The binder covers a surface of the bacterial UPF0102 protein JGI1_02250 where a helix runs alongside the edge of a β-sheet. The edge strand offers backbone groups for hydrogen bonding, hydrophobic side chains lie between strand and helix, and charged residues line the border.

The target sequence is MKKDKGKIGEDIAVKFLSRKGYKILKRNYRYGHGEIDIIAMDKDVLIFVEVRMKLSDKFGSPEDSITIKKREQLKKIANAFIQMNDVNFSECRFDVIGITFKDGKFTINHIENAFQ

The starting design, a 93-residue minibinder, is DPPLTPEEIQRNREELREARENVARYFEEDRQYRERGGETEPRTFQITVDFTPLFNLMAADAGLSASQYLAMLQARTGLSEPEILALVFIQLD

A model of the two together, with the target as the first chain:
Amino acid sequence: MKKDKGKIGEDIAVKFLSRKGYKILKRNYRYGHGEIDIIAMDKDVLIFVEVRMKLSDKFGSPEDSITIKKREQLKKIANAFIQMNDVNFSECRFDVIGITFKDGKFTINHIENAFQ
Amino acid sequence: DPPLTPEEIQRNREELREARENVARYFEEDRQYRERGGETEPRTFQITVDFTPLFNLMAADAGLSASQYLAMLQARTGLSEPEILALVFIQLD
């Protein structure tokens, strides 16, 4: 049960991205000891999405900066996806979806091109 | 707390409709922005959603107050209130 919030956040993010018109290509793509939460396509743009969810009153946003180490890990996994899958795209990017709950409401924050 | 009256149920239905319309407007504005060439710049999109009216209506359908329905769901799932409300959002299709 306590690990269900990772899946809950991903389900919210998929619904949100689908509503924006993105095509969901893959979820939880694993390579080595890491994974990318969502891989999607918007027109000809390949998008690798990190989902973060904070359901408490704690300070800080879930979309706050991703460590350099995590960025490098995500880049390696993204390159593996591109090499191992026959996908056509004109460019790619890394996005973050932050999900918070406060005062009986939840907020979805989609940060396009969150890091390079 | 007492069950919703018919008038309260209708009010929650109106509020839910308004919330859904606001969400639809957000996505339509986002779509129009992307079509006008906003694709070339990084940007942040934020939406805040309150589906308390939907939760109240689900509780009423179960014959429970909102607090009773929440307590039942917490007992069955072990999830916190925010997690339960997030699941309600996921099931809006």
């Amino acid at each position: 049960m306590k690990k269900d919030k990772g899946k809950i956040g991903e389900d919210i993010a998929v619904k949100f991205l689908s509503r924006k018109g993105y095509k969901i290509l893959k979820r939880n793509y694993r390579y080595g000891h890491g994974e990318i939460d969502i891989i999607a396509m918007d027109k000809d743009v390949l998008i690798f999405v990190e989902v973060r969810m904070k359901l408490s009153d704690k300070f800080g946003s879930p979309e706050d900066s991703i460590t350099i180490k995590k960025r490098e890990q995500l880049k390696k996994i993204a390159n593996a996806f591109i090499q191992m899958n026959d996908v056509n795209f004109s460019e790619c990017r890394f996005d973050v979806i932050g999900i918070t709950f406060k005062d009986g409401k939840f907020t979805i924050n989609h940060i396009e091109n969150a890091f390079q | 707390d007492p069950p919703l009256t018919p008038e309260e149920i209708q009010r929650n239905r109106e509020e839910l409709r308004e919330a859904r319309e606001n969400v639809a407007r957000y996505f339509e504005e986002d779509r129009q922005y992307r079509e006008r060439g906003g694709e070339t710049e990084p940007r942040t999109f934020q939406i805040t959603v309150d589906f308390t009216p939907l939760f109240n209506l689900m509780a009423a359908d179960a014959g429970l107050s909102a607090s009773q329905y929440l307590a039942m769901l917490q007992a069955r799932t072990g999830l916190s209130e925010p997690e339960i409300l997030a699941l309600v959002f996921i099931q809006l299709d």

All structures and effects described here come from computation, with outcomes judged by interface scores rather than by experiment.

The binder's strand pairs with target residues F106 to E112. Its first helix lies against target F16, R19 and K20, and its fourth helix covers target I8, I12 and F101. Each variant is made from, and compared with, the working design, meaning the best so far. Replacements always refer to the binder.

P82I replaces a fourth-helix proline that rests on target L55 and F101. Predicted binding is about the same, so proline stays. Isoleucine touches the same residues, which suggests that either nonpolar side chain can cover this patch.

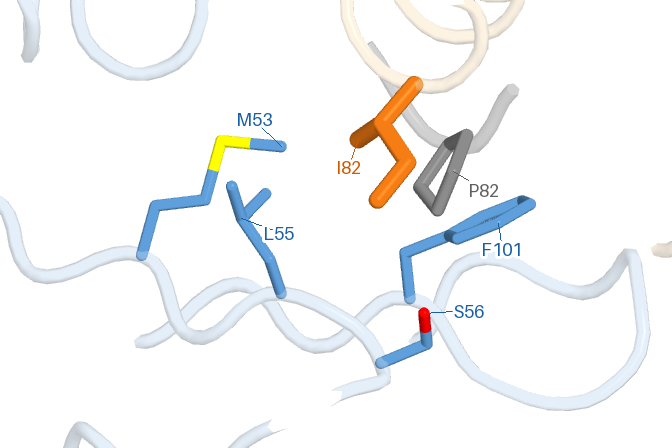
P82I near target L55 and F101, with the old side chain in gray, the new one in orange and target residues in blue. These views use one predicted model apiece and draw its polar contacts as dashes; the description keeps to bonds found in a majority of the models.

F45S replaces a strand phenylalanine that lies against target K20 and E112 and pairs through its backbone with target H110. Predicted binding is much stronger, and this becomes the working design. Serine keeps only the backbone bond, while binder Y26 gains a hydrogen bond to target K20. A bulky ring is probably ill suited to these charged neighbors, and removing it may free the lysine to meet polar partners.

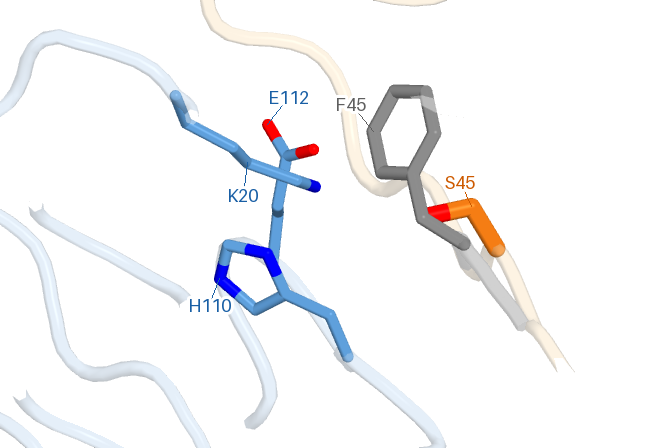
F45S with target K20, H110 and E112.

F27Y/E83Q/F89L alters two helices. Binder F27 touches target F16, R19 and K20; E83 meets target L55 and forms a salt bridge with target K5; F89 rests on target I12 and I108. The variant is comparable by the score and is set aside. Tyrosine keeps the old ring's partners, glutamine moves to target I8, and leucine touches target I12 and F106. The lost salt bridge may matter little, or the other changes may offset it.

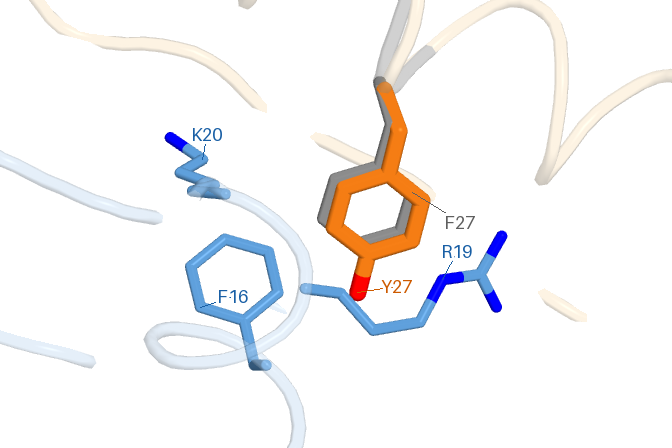
F27Y with target F16, R19 and K20.

In V49W/Q91I/D93Y, the original strand valine pairs with target F106, the fourth-helix glutamine grazes target K15, and the terminal aspartate forms a salt bridge with that lysine. Expected affinity hardly moves, and none is kept. Tryptophan preserves the pairing, isoleucine makes no lasting contact, and tyrosine bonds through its backbone to target R19. The large ring at binder position 49 apparently finds nothing extra to cover.

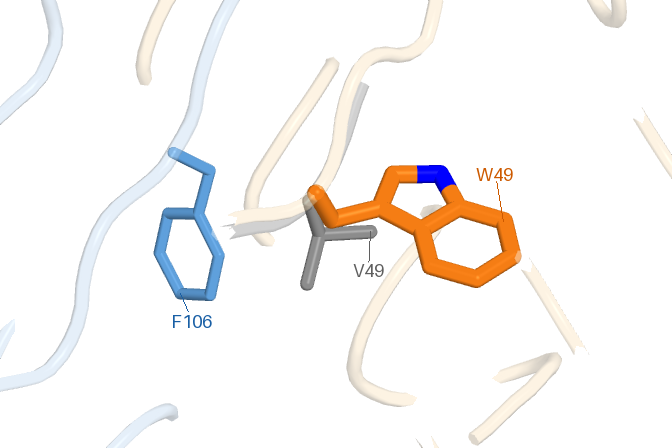
V49W with target F106.

D30G removes a first-helix aspartate that forms a salt bridge with target K20 but also sits near the negative target E112. This is expected to reduce affinity, so aspartate remains. Glycine has no stable contact with the target. The attraction probably outweighs the repulsion, and glycine may also loosen the helix.

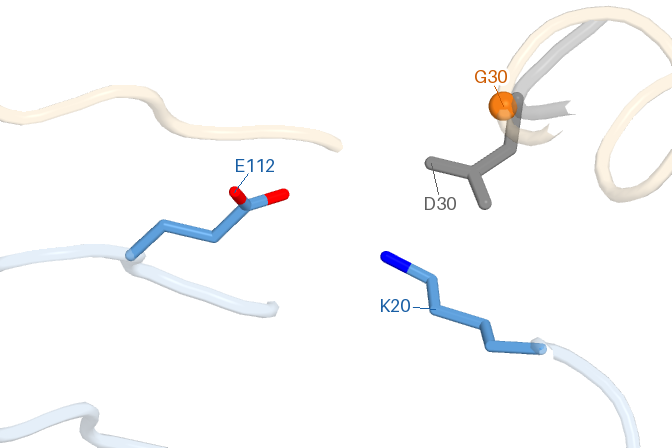
D30G with target K20 and E112.

I47L changes a strand residue whose backbone pairs with target I108. Predicted binding is essentially unchanged, and the working design stands. Leucine holds the pairing and also reaches target F16, an addition that seems too small to count here.

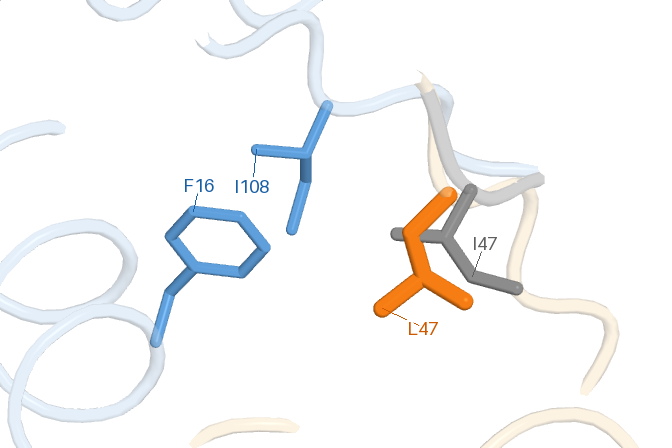
I47L with target F16 and I108.

F51V replaces a second-helix phenylalanine, just past the strand, that has no consistent target partner. The variant is superior by the score and is carried forward. Valine touches target F106 and makes a backbone hydrogen bond with target G104. The smaller side chain plausibly lets the main chain approach and extend the pairing, although binder R43 loses a salt bridge to target E112 at the other end.

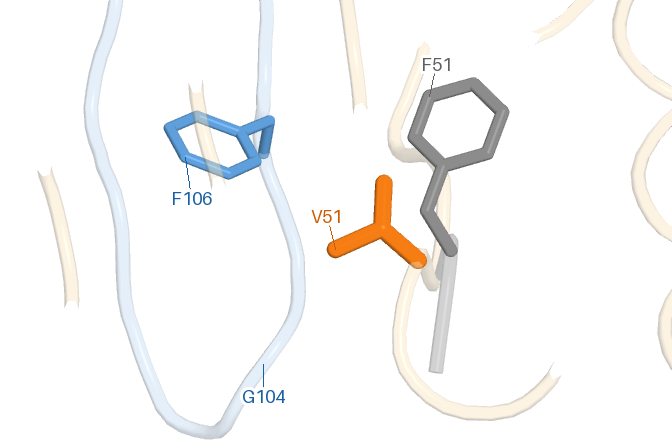
F51V with target G104 and F106.

I47L/F89L/D93L changes the isoleucine paired with target I108, the phenylalanine now on target I12, F106 and I108, and the aspartate now bridging to target R19. Predicted binding is stronger, and all three join the working design. Binder L47 adds target F16, and L89 gives up target I108. Binder L93 lies against target K15, F16 and I108, with a backbone bond to the lysine. The leucines may jointly fill the hydrophobic strip better, but none can be credited alone.

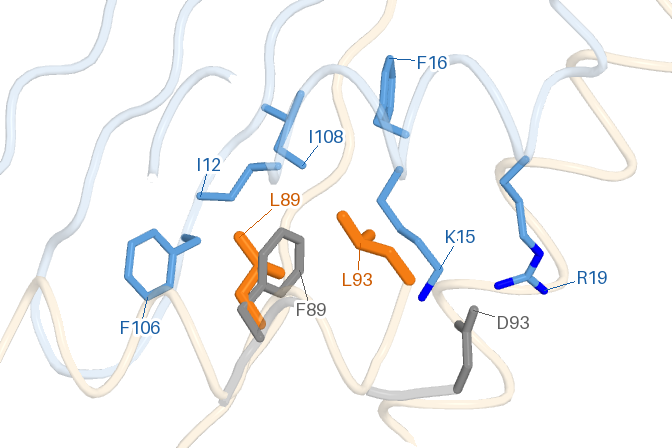
D93L and F89L, with the old binder laid onto the new pose, among target I12, K15, F16, R19, F106 and I108.

V23E/D50H/P82V replaces a first-helix valine that brushes target R19, a strand aspartate against target K105, and the proline on target L55 and F101. The result is level by the score and is not adopted. Glutamate forms a salt bridge with target R19, histidine adds target G104, and valine adds target F106. Binder L93 loses target I108, which may cancel these gains.

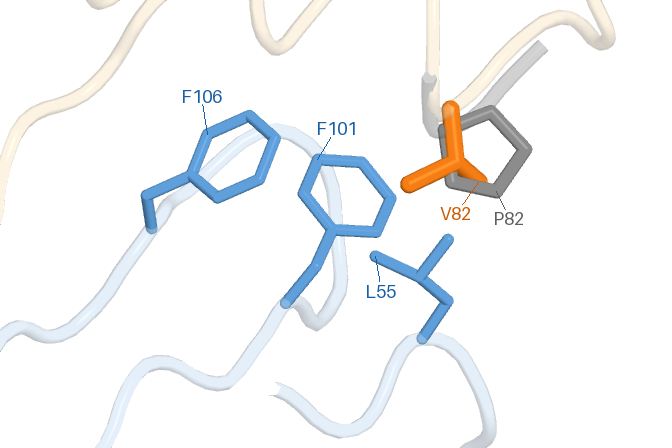
P82V with target L55, F101 and F106.

A24D/L79Y/L93D replaces a first-helix alanine and a loop leucine that only skim target R19 and I8, respectively, along with the terminal leucine on target K15, F16 and I108. No clear change in affinity is expected, so the working design is retained. Binder D24 and D93 form salt bridges with target R19 and K15, and tyrosine reaches target K3. These may compensate for the lost hydrophobic contact.

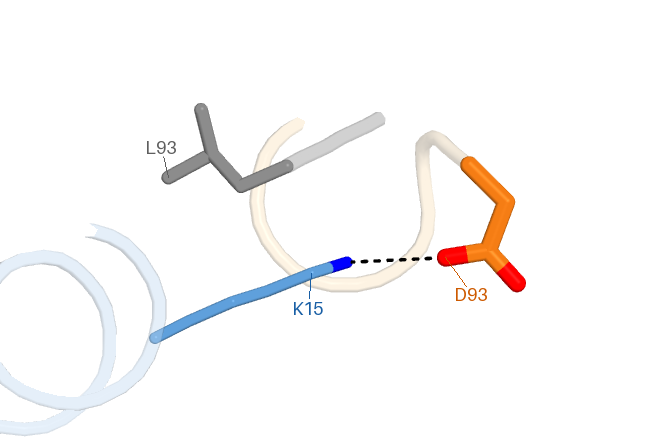
L93D beside target K15, with the old binder laid onto the new pose.

D50N neutralizes the strand aspartate lying against target K105. Predicted binding is similar, and aspartate stays. Asparagine touches the same lysine, suggesting that the charge contributes little.

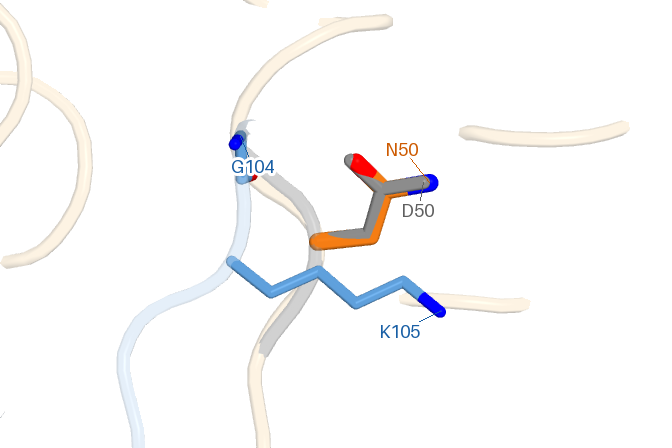
D50N with target G104 and K105.

R36N/D50N/R76K combines that replacement beside target K105 with changes to arginines in the first and third helices, neither in steady contact with the target. The variant ties by the score and is left behind. Binder N50 still meets the lysine, and the other new residues remain off the interface, which likely explains the tie.

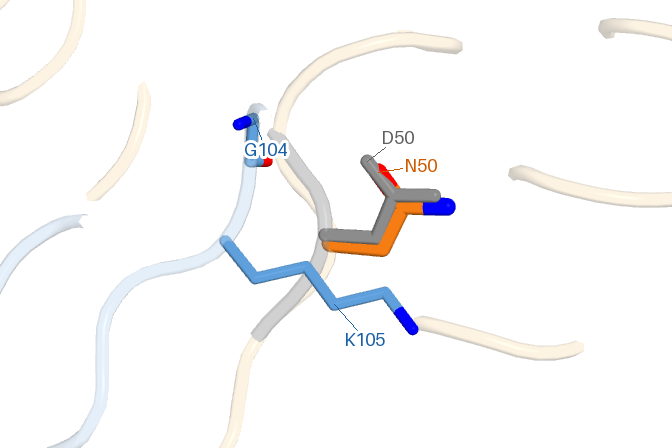
D50N, as part of R36N/D50N/R76K, with target G104 and K105.

S45T adds a methyl group to the serine paired with target H110. Expected affinity holds steady, and serine is kept. Threonine makes the same backbone bond, so either small polar residue appears to suit this charged neighborhood.

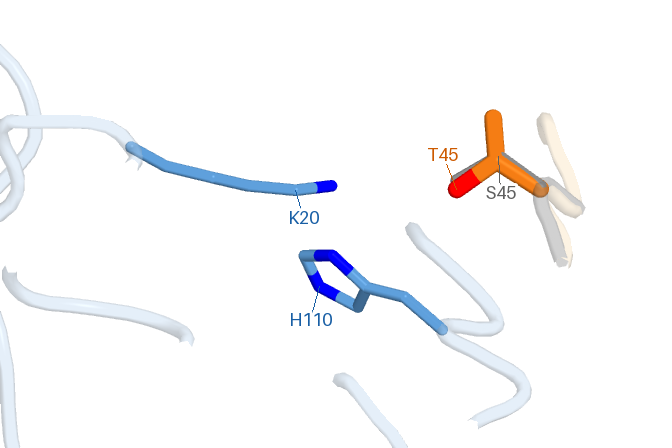
S45T with target K20 and H110.

L89F restores the ring where leucine touches target I12 and F106. Predicted binding scarcely differs, and leucine remains. Phenylalanine regains target I108 without evident benefit, which implies that F89L was not the main source of the gain from the three leucines.

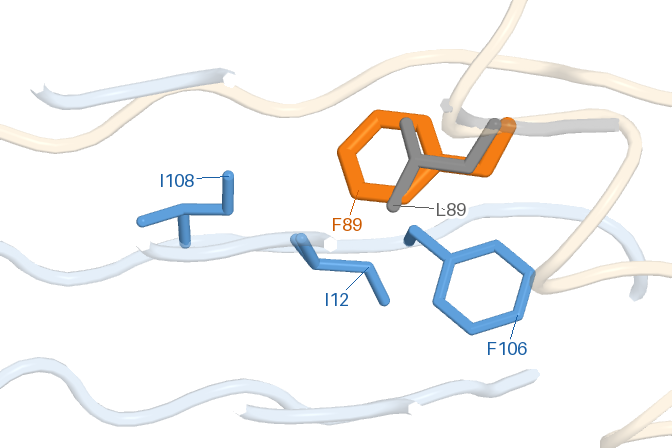
L89F with target I12, F106 and I108.

P42D/L85Y/L89F changes a loop proline at the fringe of target E112 and N113, a fourth-helix leucine on target F101 and F106, and the leucine on target I12 and F106. The score does not separate it from the working design, which stays. Aspartate remains at the fringe, tyrosine keeps the same partners, and phenylalanine adds target I108, while binder L93 loses target F16. The patch seems to accommodate rings without rewarding them.

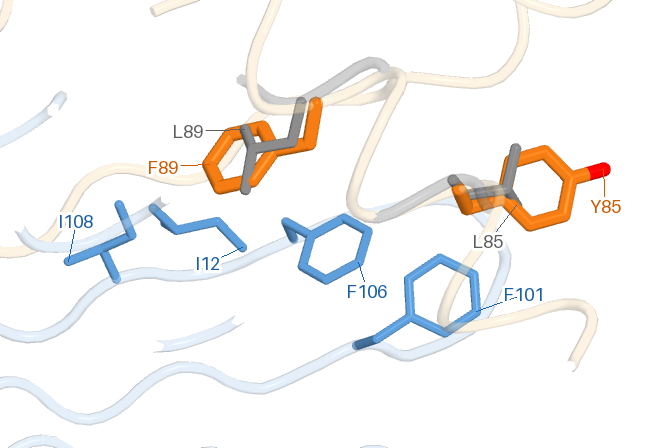
L89F and L85Y with target I12, F101, F106 and I108.

P42H replaces only the proline that grazes target E112 and N113. It is expected to leave affinity about where it is, and is not retained. Histidine hydrogen-bonds to the backbone of both residues, but such bonds at an interface edge may merely replace those with water.

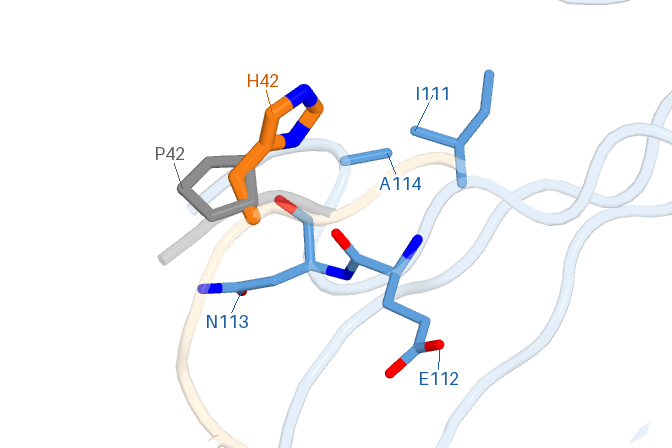
P42H with target I111, E112, N113 and A114.

I90V shortens a fourth-helix residue that touches target D11 and I12 and bonds through its backbone to target K15. Predicted binding is much the same, so isoleucine stays. Of these partners valine loses only target D11, a charged residue that probably offers little to a nonpolar side chain.

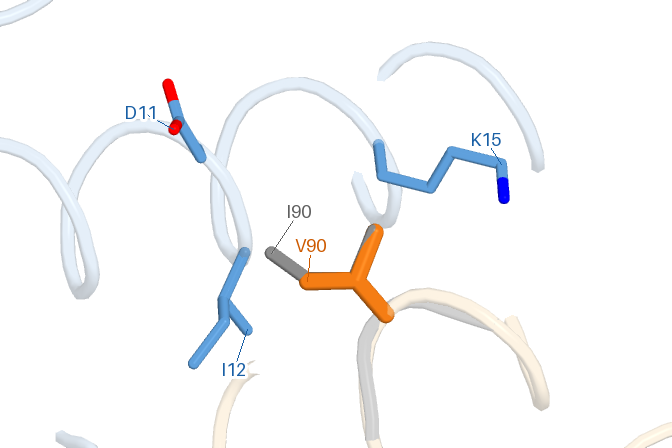
I90V with target D11, I12 and K15.

Y26F removes the hydroxyl from a first-helix tyrosine that lies on target F16 and K20 and hydrogen-bonds to the lysine. The two designs are about equal by the score, and tyrosine is kept. The ring holds both partners, and binder S45 now hydrogen-bonds to target K20, perhaps standing in for the lost hydroxyl.

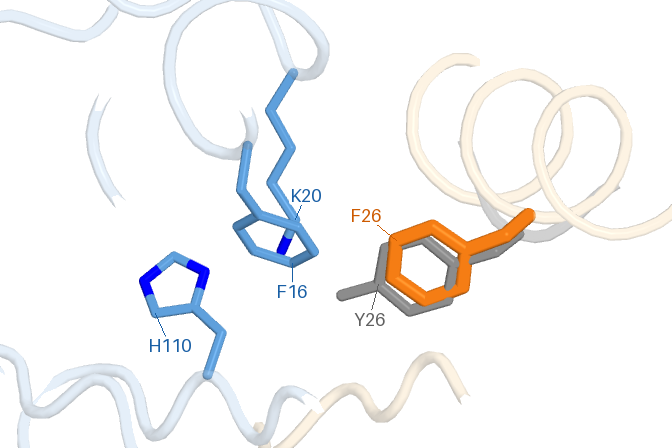
Y26F with target F16, K20 and H110.

The best design overall carries F45S/I47L/F51V/F89L/D93L. Its predicted binding is much stronger than that of the start, and its interface is modelled with confidence.

Its sequence is DPPLTPEEIQRNREELREARENVARYFEEDRQYRERGGETEPRTSQLTVDVTPLFNLMAADAGLSASQYLAMLQARTGLSEPEILALVLIQLL

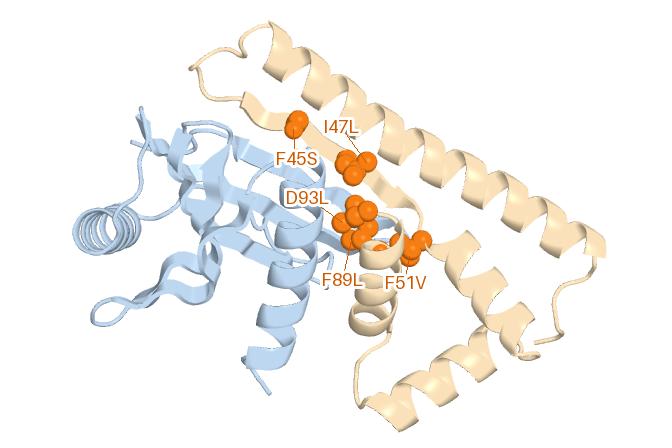
The whole final complex, with the target in pale blue, the binder in pale orange and side chains that differ from the start as orange spheres.

Against this target, the predictions favor a binder that pairs its backbone along the sheet edge from target G104 to E112, using binder positions 43, 45, 47, 49 and 51. A small polar residue, serine or threonine, suits position 45, and the compact valine suits position 51. Phenylalanine is best avoided at both.

Beside the strand, the predictions favor nonpolar cover for target I12, F16, F101, F106 and I108. Aromatic rings at binder positions 26 and 27 and hydrophobic residues at 82, 85 and 90 provide it with some latitude. Leucines at binder positions 47, 89 and 93 help as a set, although phenylalanine serves equally at 89. Binder D30 should keep its salt bridge to target K20, since glycine there weakens predicted binding. Variants that add salt bridges or hydrogen bonds around the rim show no clear predicted gain.